# Editing a nanobody against a Neisseria Arm DNA-binding domain

The target was an Arm DNA-binding domain-containing protein from Neisseria.

Target sequence: MKLNDRQIKNAKPAEKPFKLNDGKGLYLYINTSVGKLWRFDFSHNGKRKTLSIGKYPTVSLAEARQTAENARRLLASGQDPNRKSVNGKPLSVIPFGTLPPSGINTVKQD

Starting nanobody, numbered sequentially along the chain: QVQLQESGGGLVQAGGSLRLSCAASGSDFEDAEMGWYRQAPGKQREFVAISHLGEIDYAGSVKGRFTISRDNAKNTVYLQMNSLEPEDTAVYYCNVDEFFEEYWGQGTQVTVSA

Folding the sequences together gives this model.
Amino acid sequence: MKLNDRQIKNAKPAEKPFKLNDGKGLYLYINTSVGKLWRFDFSHNGKRKTLSIGKYPTVSLAEARQTAENARRLLASGQDPNRKSVNGKPLSVIPFGTLPPSGINTVKQD
Amino acid sequence: QVQLQESGGGLVQAGGSLRLSCAASGSDFEDAEMGWYRQAPGKQREFVAISHLGEIDYAGSVKGRFTISRDNAKNTVYLQMNSLEPEDTAVYYCNVDEFFEEYWGQGTQVTVSA
């Protein structure tokens, strides 16, 4: 069942961390403090992995959904959405069309 | 087939220490939520400590005395228990949660004598 902004704002810490599911692998992880952390569960090459997207409210529900969609597109093309770019960010959080040119991911530029 | 095997329980005097281990097999749990719960006689199972993607959370009653850690190469989670009290007496269970699927160990008994 998909989340809405009211559910997210009203979520309060409990004695145990818990998860609020948005569907299609995206959920909000509520730690025992005030942390609300967007995460995306996926499989790649037979391995179960999780992408850390960022903290609510700095990352909005809409932004978290967009990042999950970017991750799904990368998976459909055979890429690992958690693979890091040259600046250490996962490919799935880098805006479309801003990926570095070929060769910038290594120190060996020809 | 996922299996969780706890070890390291036993009898200890108050103020003592124990280190629990939980070895997971049948899957790679590097990104999984792994943790410890406990159940004292006649009580509900309660949260003790959880580790997930660098986030660590403790129950208030054990904070500062217990330390959770993981060795992903061994697919193992640990609970270092210091300054043990008689109220820590319980069966301690390993838990793994991944993709909203939970796995539980058989439990290991910890008994703290006054």
């Amino acid at each position: 069942m998909k989340l809405n902004d009211r559910q997210i704002k009203n979520a309060k810490p409990a004695e145990k961390p818990f998860k609020l599911n948005d569907g299609k692998g995206l959920y909000l992880y509520i730690n025992t403090s005030v942390g609300k952390l967007w995460r995306f569960d996926f499989s790649h090459n037979g391995k179960r992995k999780t992408l850390s997207i960022g903290k609510y409210p700095t990352v909005s529900l809409a932004e978290a959904r967009q990042t999950a969609e970017n991750a799904r597109r990368l998976l459909a093309s055979g890429q690992d959405p958690n693979r890091k770019s040259v600046n250490g960010k996962p490919l799935s959080v880098i805006p479309f069309g801003t990926l570095p040119p070929s060769g910038i991911n290594t120190v060996k530029q020809d | 087939q996922v299996q969780l095997q706890e070890s390291g329980g036993g009898l200890v005097q108050a103020g003592g220490s124990l280190r629990l281990s939980c070895a997971a097999s049948g899957s790679d749990f590097e990104d999984a939520e792994m943790g410890w719960y406990r159940q004292a006689p006649g009580k509900q199972r309660e949260f003790v400590a959880i580790s997930h993607l660098g986030e660590i959370d403790y129950a208030g009653s054990v904070k500062g005395r217990f330390t959770i850690s993981r060795d992903n190469a061994k697919n193992t989670v640990y609970l270092q228990m210091n300054s043990l009290e008689p109220e820590d007496t319980a069966v301690y269970y390993c838990n793994v949660d991944e993709f909203f699927e939970e796995y539980w160990g058989q439990g290991t008994q910890v008994t703290v004598s006054a």

Every structure here was computed, as was every verdict on whether an edit strengthened, weakened or maintained binding; nothing was measured.

## CDR2 and the neighboring loops

Candidate 1 applied E33S+L53N to the starting design, which served as the first template. The binder's E33, in CDR1, hydrogen-bonded to target Y29, while L53, in CDR2, lay against target R39 and T50. The pair was predicted to be strongly deleterious, and no reliable complex emerged. Serine may have been too short to reach Y29, and asparagine offered less nonpolar surface than leucine, but either edit could have been responsible.

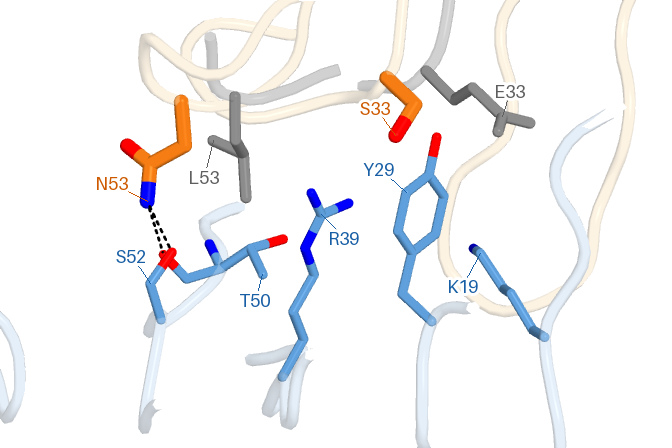
L53N and E33S near target Y29, R39 and T50, with old side chains in gray, new ones in orange and target residues in blue. Throughout, dashed lines are the polar contacts of just the one model drawn; the description keeps to bonds found in a majority of the models.

Candidate 2 carried D57F+F100V. In CDR2, D57 touched target P17 and T32 and hydrogen-bonded to T32, including its backbone; in CDR3, F100 rested on target K19, N21 and Y27. This candidate ranked worse than the template. F57 contacted P17, N31 and T32 but could not supply the hydrogen bonds, and V100 made no lasting contact. The binder's E55 also traded its bond to target N31 for a salt bridge with R39. Lost polar anchoring and lost packing were both plausible costs.

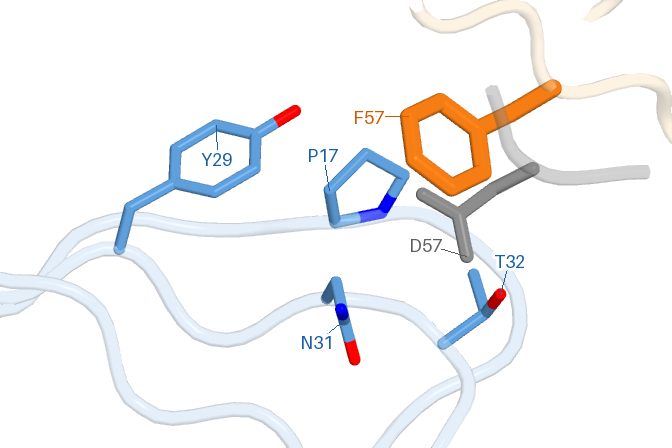
D57F beside target P17, Y29, N31 and T32.

Candidate 3 changed adjacent CDR2 residues with H52D+L53Q. H52 lay against target Y29 and hydrogen-bonded to R39, and L53 covered R39 and T50. Predicted binding diminished sharply, with no dependable pose. An aspartate might seem a natural partner for arginine, but making both positions small or polar probably left this patch poorly covered.

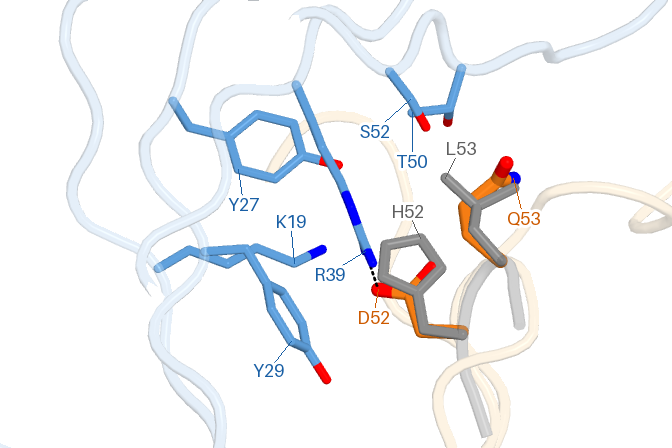
L53Q and H52D near target Y27, Y29, R39 and T50.

Candidate 4 made a single CDR3 edit, E98Y, where the glutamate leaned on target R48. It was predicted to be neutral and was not kept. Y98 maintained that contact and added a hydrogen bond to the backbone of R48. The position apparently did not need a negative charge, although the extra bond brought no clear gain.

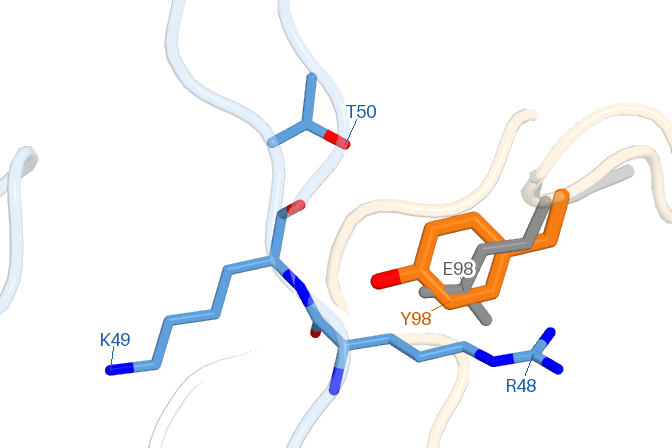
E98Y beside target R48, K49 and T50.

Candidate 5 tested I50V, shortening a CDR2 side chain that sat against target P17. It ranked better and became the template. V50 only grazed P17 and Y29. The binder's E33 gained packing against target Y29, while contacts from binder F47 to E15, H52 to Y29 and E55 to N31 weakened or disappeared. These shifts did not readily explain the improvement.

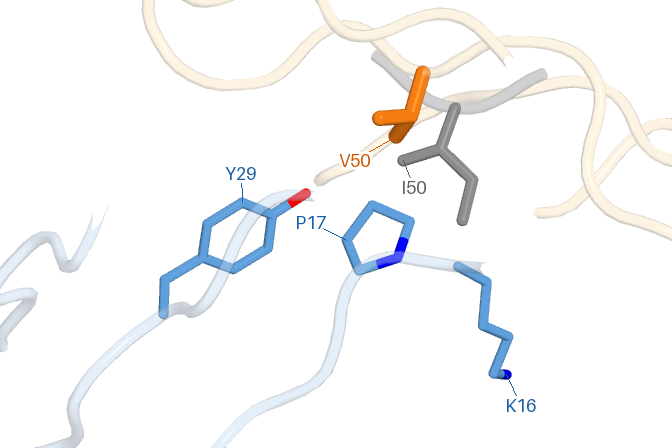
I50V near target K16, P17 and Y29.

## The CDR3 tip and contacts across the sheet

Candidate 6 combined E55L+F99L. E55, in CDR2, touched target L37, and F99, in CDR3, lay across target D41, F42 and R48. The candidate ranked far worse, and its placement on the target was uncertain. Leucine at 55 might have suited L37, but it removed a charge near the basic R39. At 99, it probably could not reproduce the broad, flat surface of a ring.

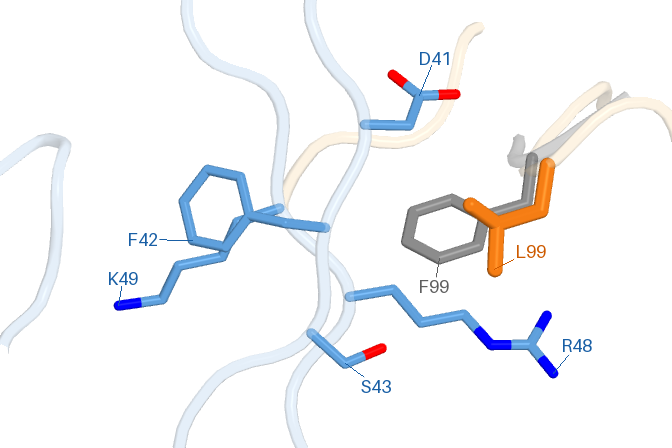
F99L near target D41, F42 and R48.

In candidate 7, D57N+F99E altered the hydrogen-bonding partner of target T32 and the ring over target D41, F42 and R48. A large loss of binding was predicted, and no convincing complex formed. Although glutamate could in principle pair with R48, it would also bring negative charge close to D41 and give up aromatic packing. The effect of the milder D57N could not be separated out.

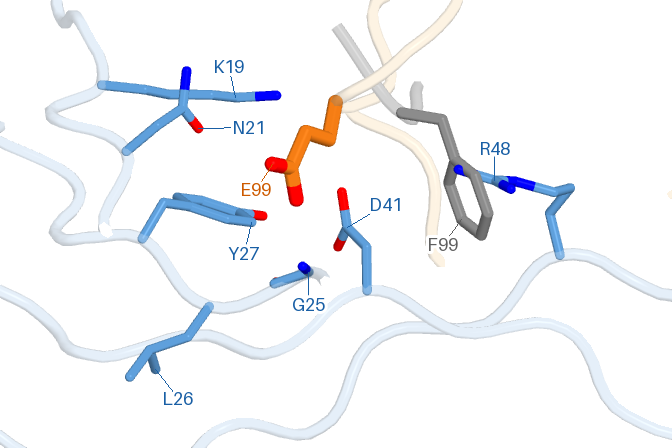
F99E with target K19, Y27, D41 and R48 among the surrounding residues.

Candidate 8 introduced F99Y+E101W within CDR3. F99 covered target D41, F42 and R48, and E101 formed a salt bridge with that same arginine. These edits were predicted to be highly deleterious, leaving the pose unresolved. Keeping a ring at 99 was therefore not sufficient in this pairing. The added hydroxyl may have fitted poorly, or the loss of the salt bridge may have dominated.

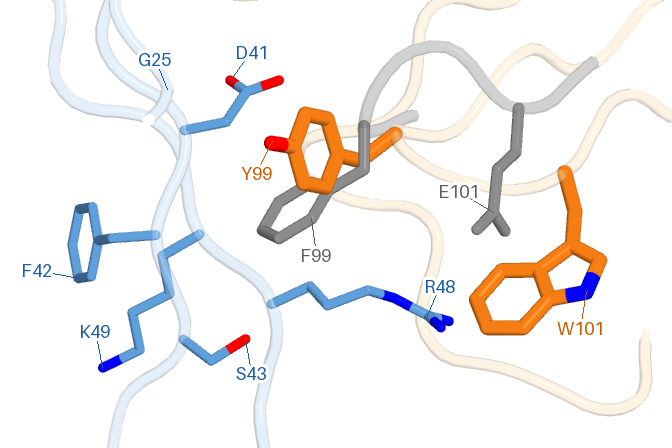
F99Y and E101W near target D41, F42 and R48.

Candidate 9 was L53F+F99N, enlarging the leucine on target R39 and T50 while replacing the ring on target D41, F42 and R48. It ranked much worse than the template. F53 retained the leucine's partners and reached S52, but N99 held only a hydrogen bond from its backbone to D41. Binder residues D28, F29 and E30 made new contacts with target R48, while E33 lost its packing on Y29. The new contacts probably did not make up for the lost packing, though F53 could also have contributed to the decline.

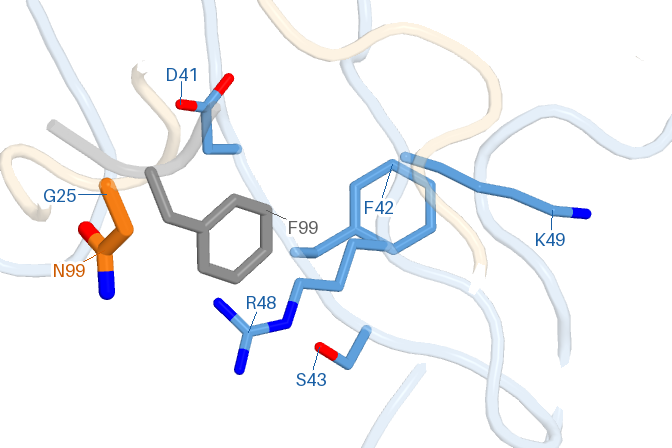
F99N beside target D41, F42 and R48.

Candidate 10 paired E33F+E55I. E33 both packed against and hydrogen-bonded to target Y29, and E55 contacted target L37. The pair was predicted to diminish binding greatly. The nanobody adopted a different pose, with F33 on target D41, F42, S43 and R48, and I55 on L75. Removing both acidic groups may have undone the interactions that oriented it. Notably, F33 occupied the patch that F99 had covered.

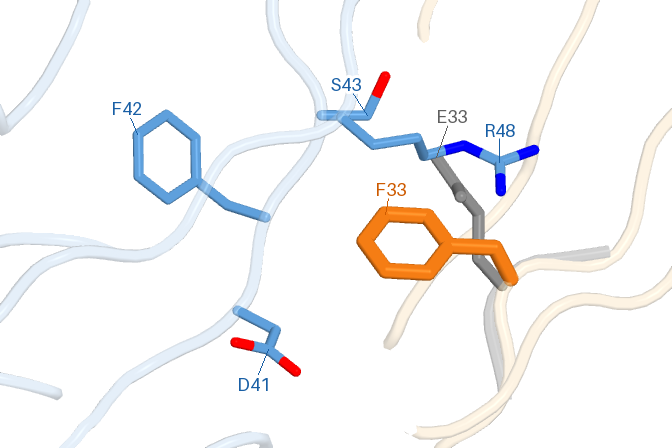
E33F near target D41, F42, S43 and R48, with the old binder laid onto the new pose.

Candidate 11 carried D31I+F99L. In CDR1, D31 touched target K49 and hydrogen-bonded to the backbone of T50, while F99 made its usual contacts with D41, F42 and R48. Here the ranking was far worse, and no trustworthy pose was found. An isoleucine side chain cannot hydrogen-bond, which offered one explanation. F99L had now appeared in two poorly ranked pairs, casting suspicion on it without isolating its effect.

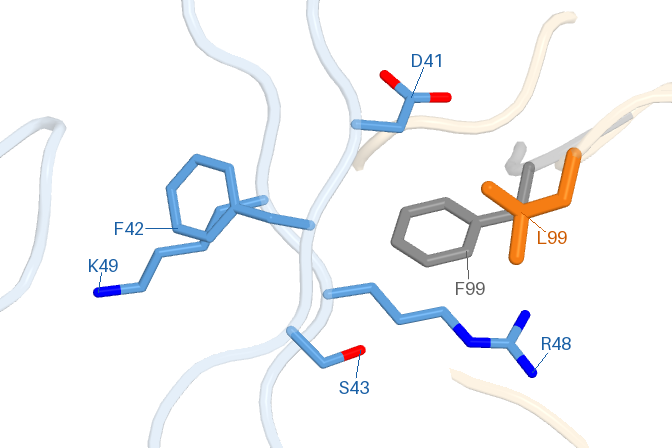
F99L near target D41, F42, R48 and K49.

## The flanks of the CDR3 tip

Candidate 12 tested F100D alone, replacing the ring that rested on target K19, N21 and Y27. Predicted binding was essentially unchanged, and the template stayed. D100 formed a salt bridge with K19, and the binder's D57, Y58 and F99 picked up contacts with target N31, T32 and K49, respectively. A lysine offers both a hydrocarbon stem and a charged tip, so charge pairing may have compensated for the lost packing.

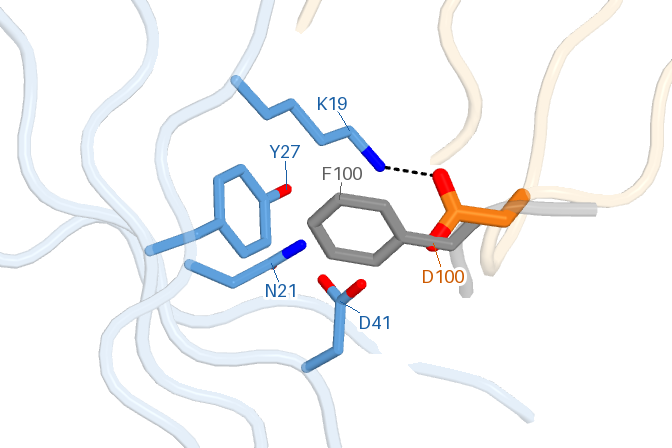
F100D beside target K19, N21, Y27 and D41.

Candidate 13 joined H52M+E98W. In this template, H52 only brushed target Y27, Y29 and R39, while E98 lay against target R48. The pair was predicted to boost binding and became the new template. M52 packed against R39 and T50. W98 spread over R48 and K49 and hydrogen-bonded to T50, and the backbone of binder F99 gained a bond to target D41. Tryptophan can cover long basic side chains while donating a hydrogen bond, and flexible methionine can adapt to an uneven surface. Either or both may have supplied the benefit.

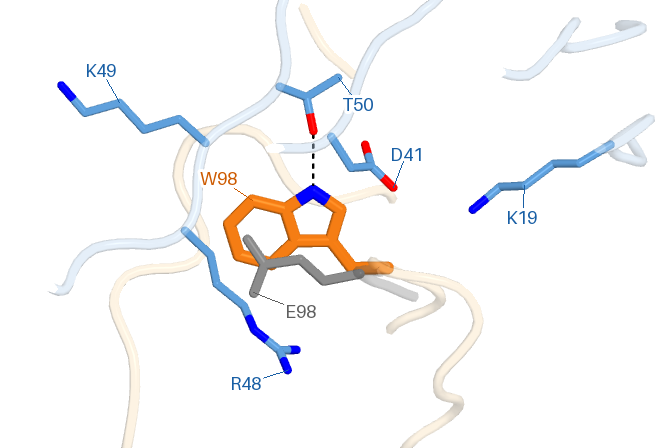
E98W beside target R48, K49 and T50.

## The surface around target P17, K19 and Y29

Candidate 14 enlarged two CDR2 residues with M52W+D57Q. M52 lay on target R39 and T50, and D57 touched P17 and hydrogen-bonded to T32. The prediction was strongly deleterious. W52 contacted Y27, Y29 and R39, while Q57 touched P17 and N31 and bonded to Y29 and the backbone of T32. So well populated an interface did not obviously explain the drop, although the larger side chains may have strained the fit of the loop.

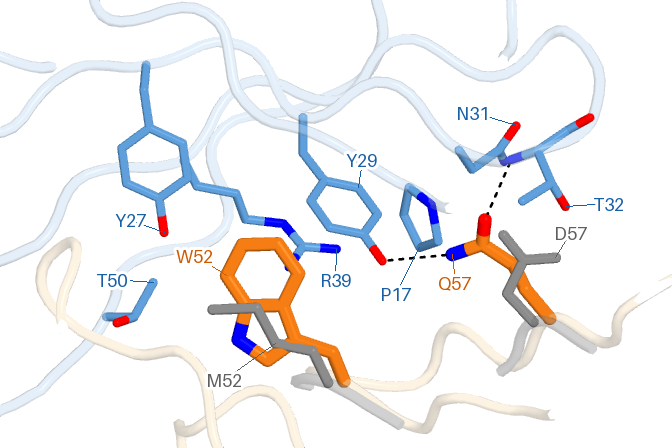
M52W and D57Q among target P17, Y27, Y29, T32 and R39.

Candidate 15 made E55Y+D97K. E55 touched target L37, and D97, in CDR3, held target K19 through a salt bridge and a backbone hydrogen bond. It ranked far below the template and yielded no reliable pose. Putting lysine opposite K19 would turn attraction into repulsion, a likely penalty, though the bulky tyrosine at 55 may have mattered too.

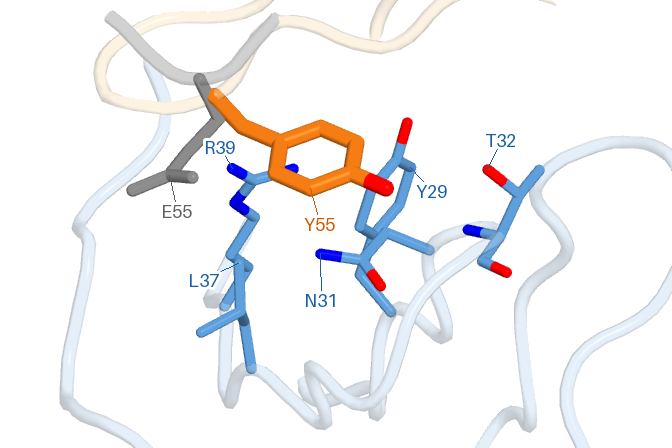
E55Y near target N31, L37 and R39, with the variant laid onto the earlier design's pose.

Candidate 16 reversed an earlier edit with V50I, at a valine that only skimmed target P17 and Y29. This was predicted to be neutral, so valine was retained. I50 packed against P17 again, binder F47 regained target E15, and E55 recovered its bond to N31. Binder M52 shifted from target R39 toward Y29. The earlier advantage of valine thus seemed to depend on its neighbors.

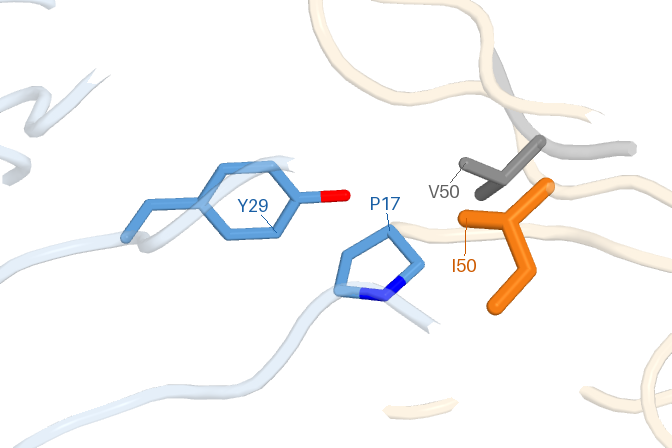
V50I beside target P17 and Y29.

Candidate 17 combined D57S+F100W. D57 contacted target P17 and bonded to T32, including its backbone, while F100 covered target K19, N21 and Y27. The edits were predicted to be beneficial and were carried forward. S57 kept the packing and a hydrogen bond to T32, though not the bond to its backbone, and W100 covered the same residues as phenylalanine. Binder V50 and F47 gained contact with target P17 and E15, M52 moved from R39 and T50 to Y29, and F99 lost its backbone bond to D41. A smaller polar residue may have let CDR2 settle, or the larger ring may have packed better; the pairing left this open.

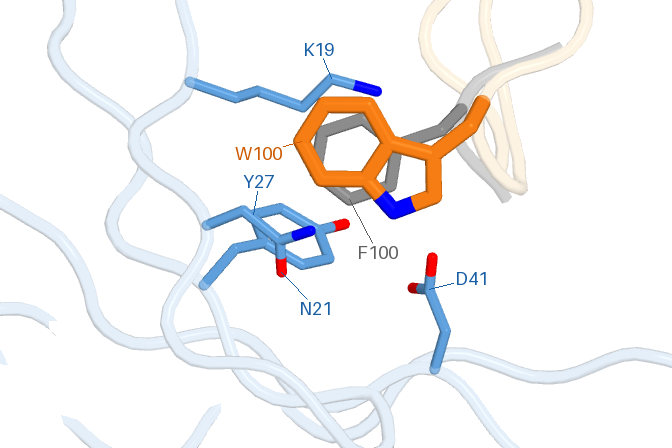
F100W beside target K19, N21, Y27 and D41.

## What the target wants from a binder

The best design carried I50V+H52M+D57S+E98W+F100W. It ranked far better than the starting nanobody, with a confidently predicted interface.

Its sequence was: QVQLQESGGGLVQAGGSLRLSCAASGSDFEDAEMGWYRQAPGKQREFVAVSMLGEISYAGSVKGRFTISRDNAKNTVYLQMNSLEPEDTAVYYCNVDWFWEEYWGQGTQVTVSA

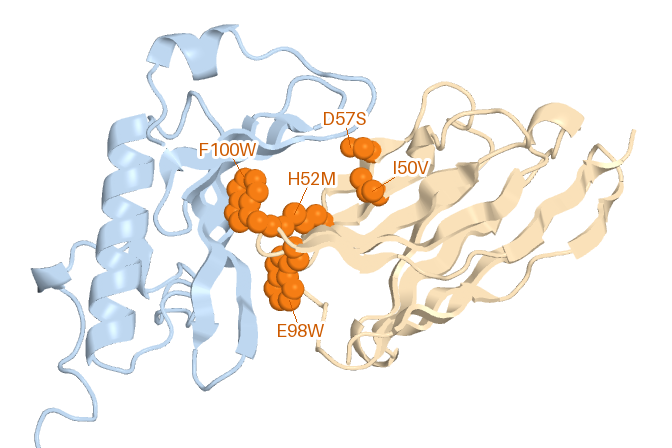
The whole final complex, with the target in pale blue, the binder in pale orange and side chains that differ from the start as orange spheres.

The predictions favored an aromatic CDR3 bracketed by acidic residues. Binder W98 covered target R48 and K49, F99 lay on D41, F42 and R48, and W100 covered K19, N21 and Y27. On either side, binder D97 and E101 formed salt bridges with target K19 and R48. Positions 98 and 100 tolerated either a ring or an acid. Every candidate that replaced F99 ranked far worse, although each carried a second edit.

In CDR2, the predictions favored moderately sized nonpolar residues: valine or isoleucine at 50 against target P17, methionine at 52 near Y29, and leucine at 53 on R39 and T50. Position 57 appeared to suit a short hydrogen-bonding side chain, serine or aspartate, facing target T32. Binder D31, E33 and E55 supplied further hydrogen bonds to target T50, Y29 and N31, while framework Y37 and F47 covered the target loop from E15 to P17.

On the evidence of paired edits, the predictions argued against replacing F99, removing the acids at binder positions 31, 33, 55, 97 and 101, making position 53 polar, or putting large side chains at 52 and 57. They favored broad packing over the target's basic and aromatic side chains, with those polar anchors left in place.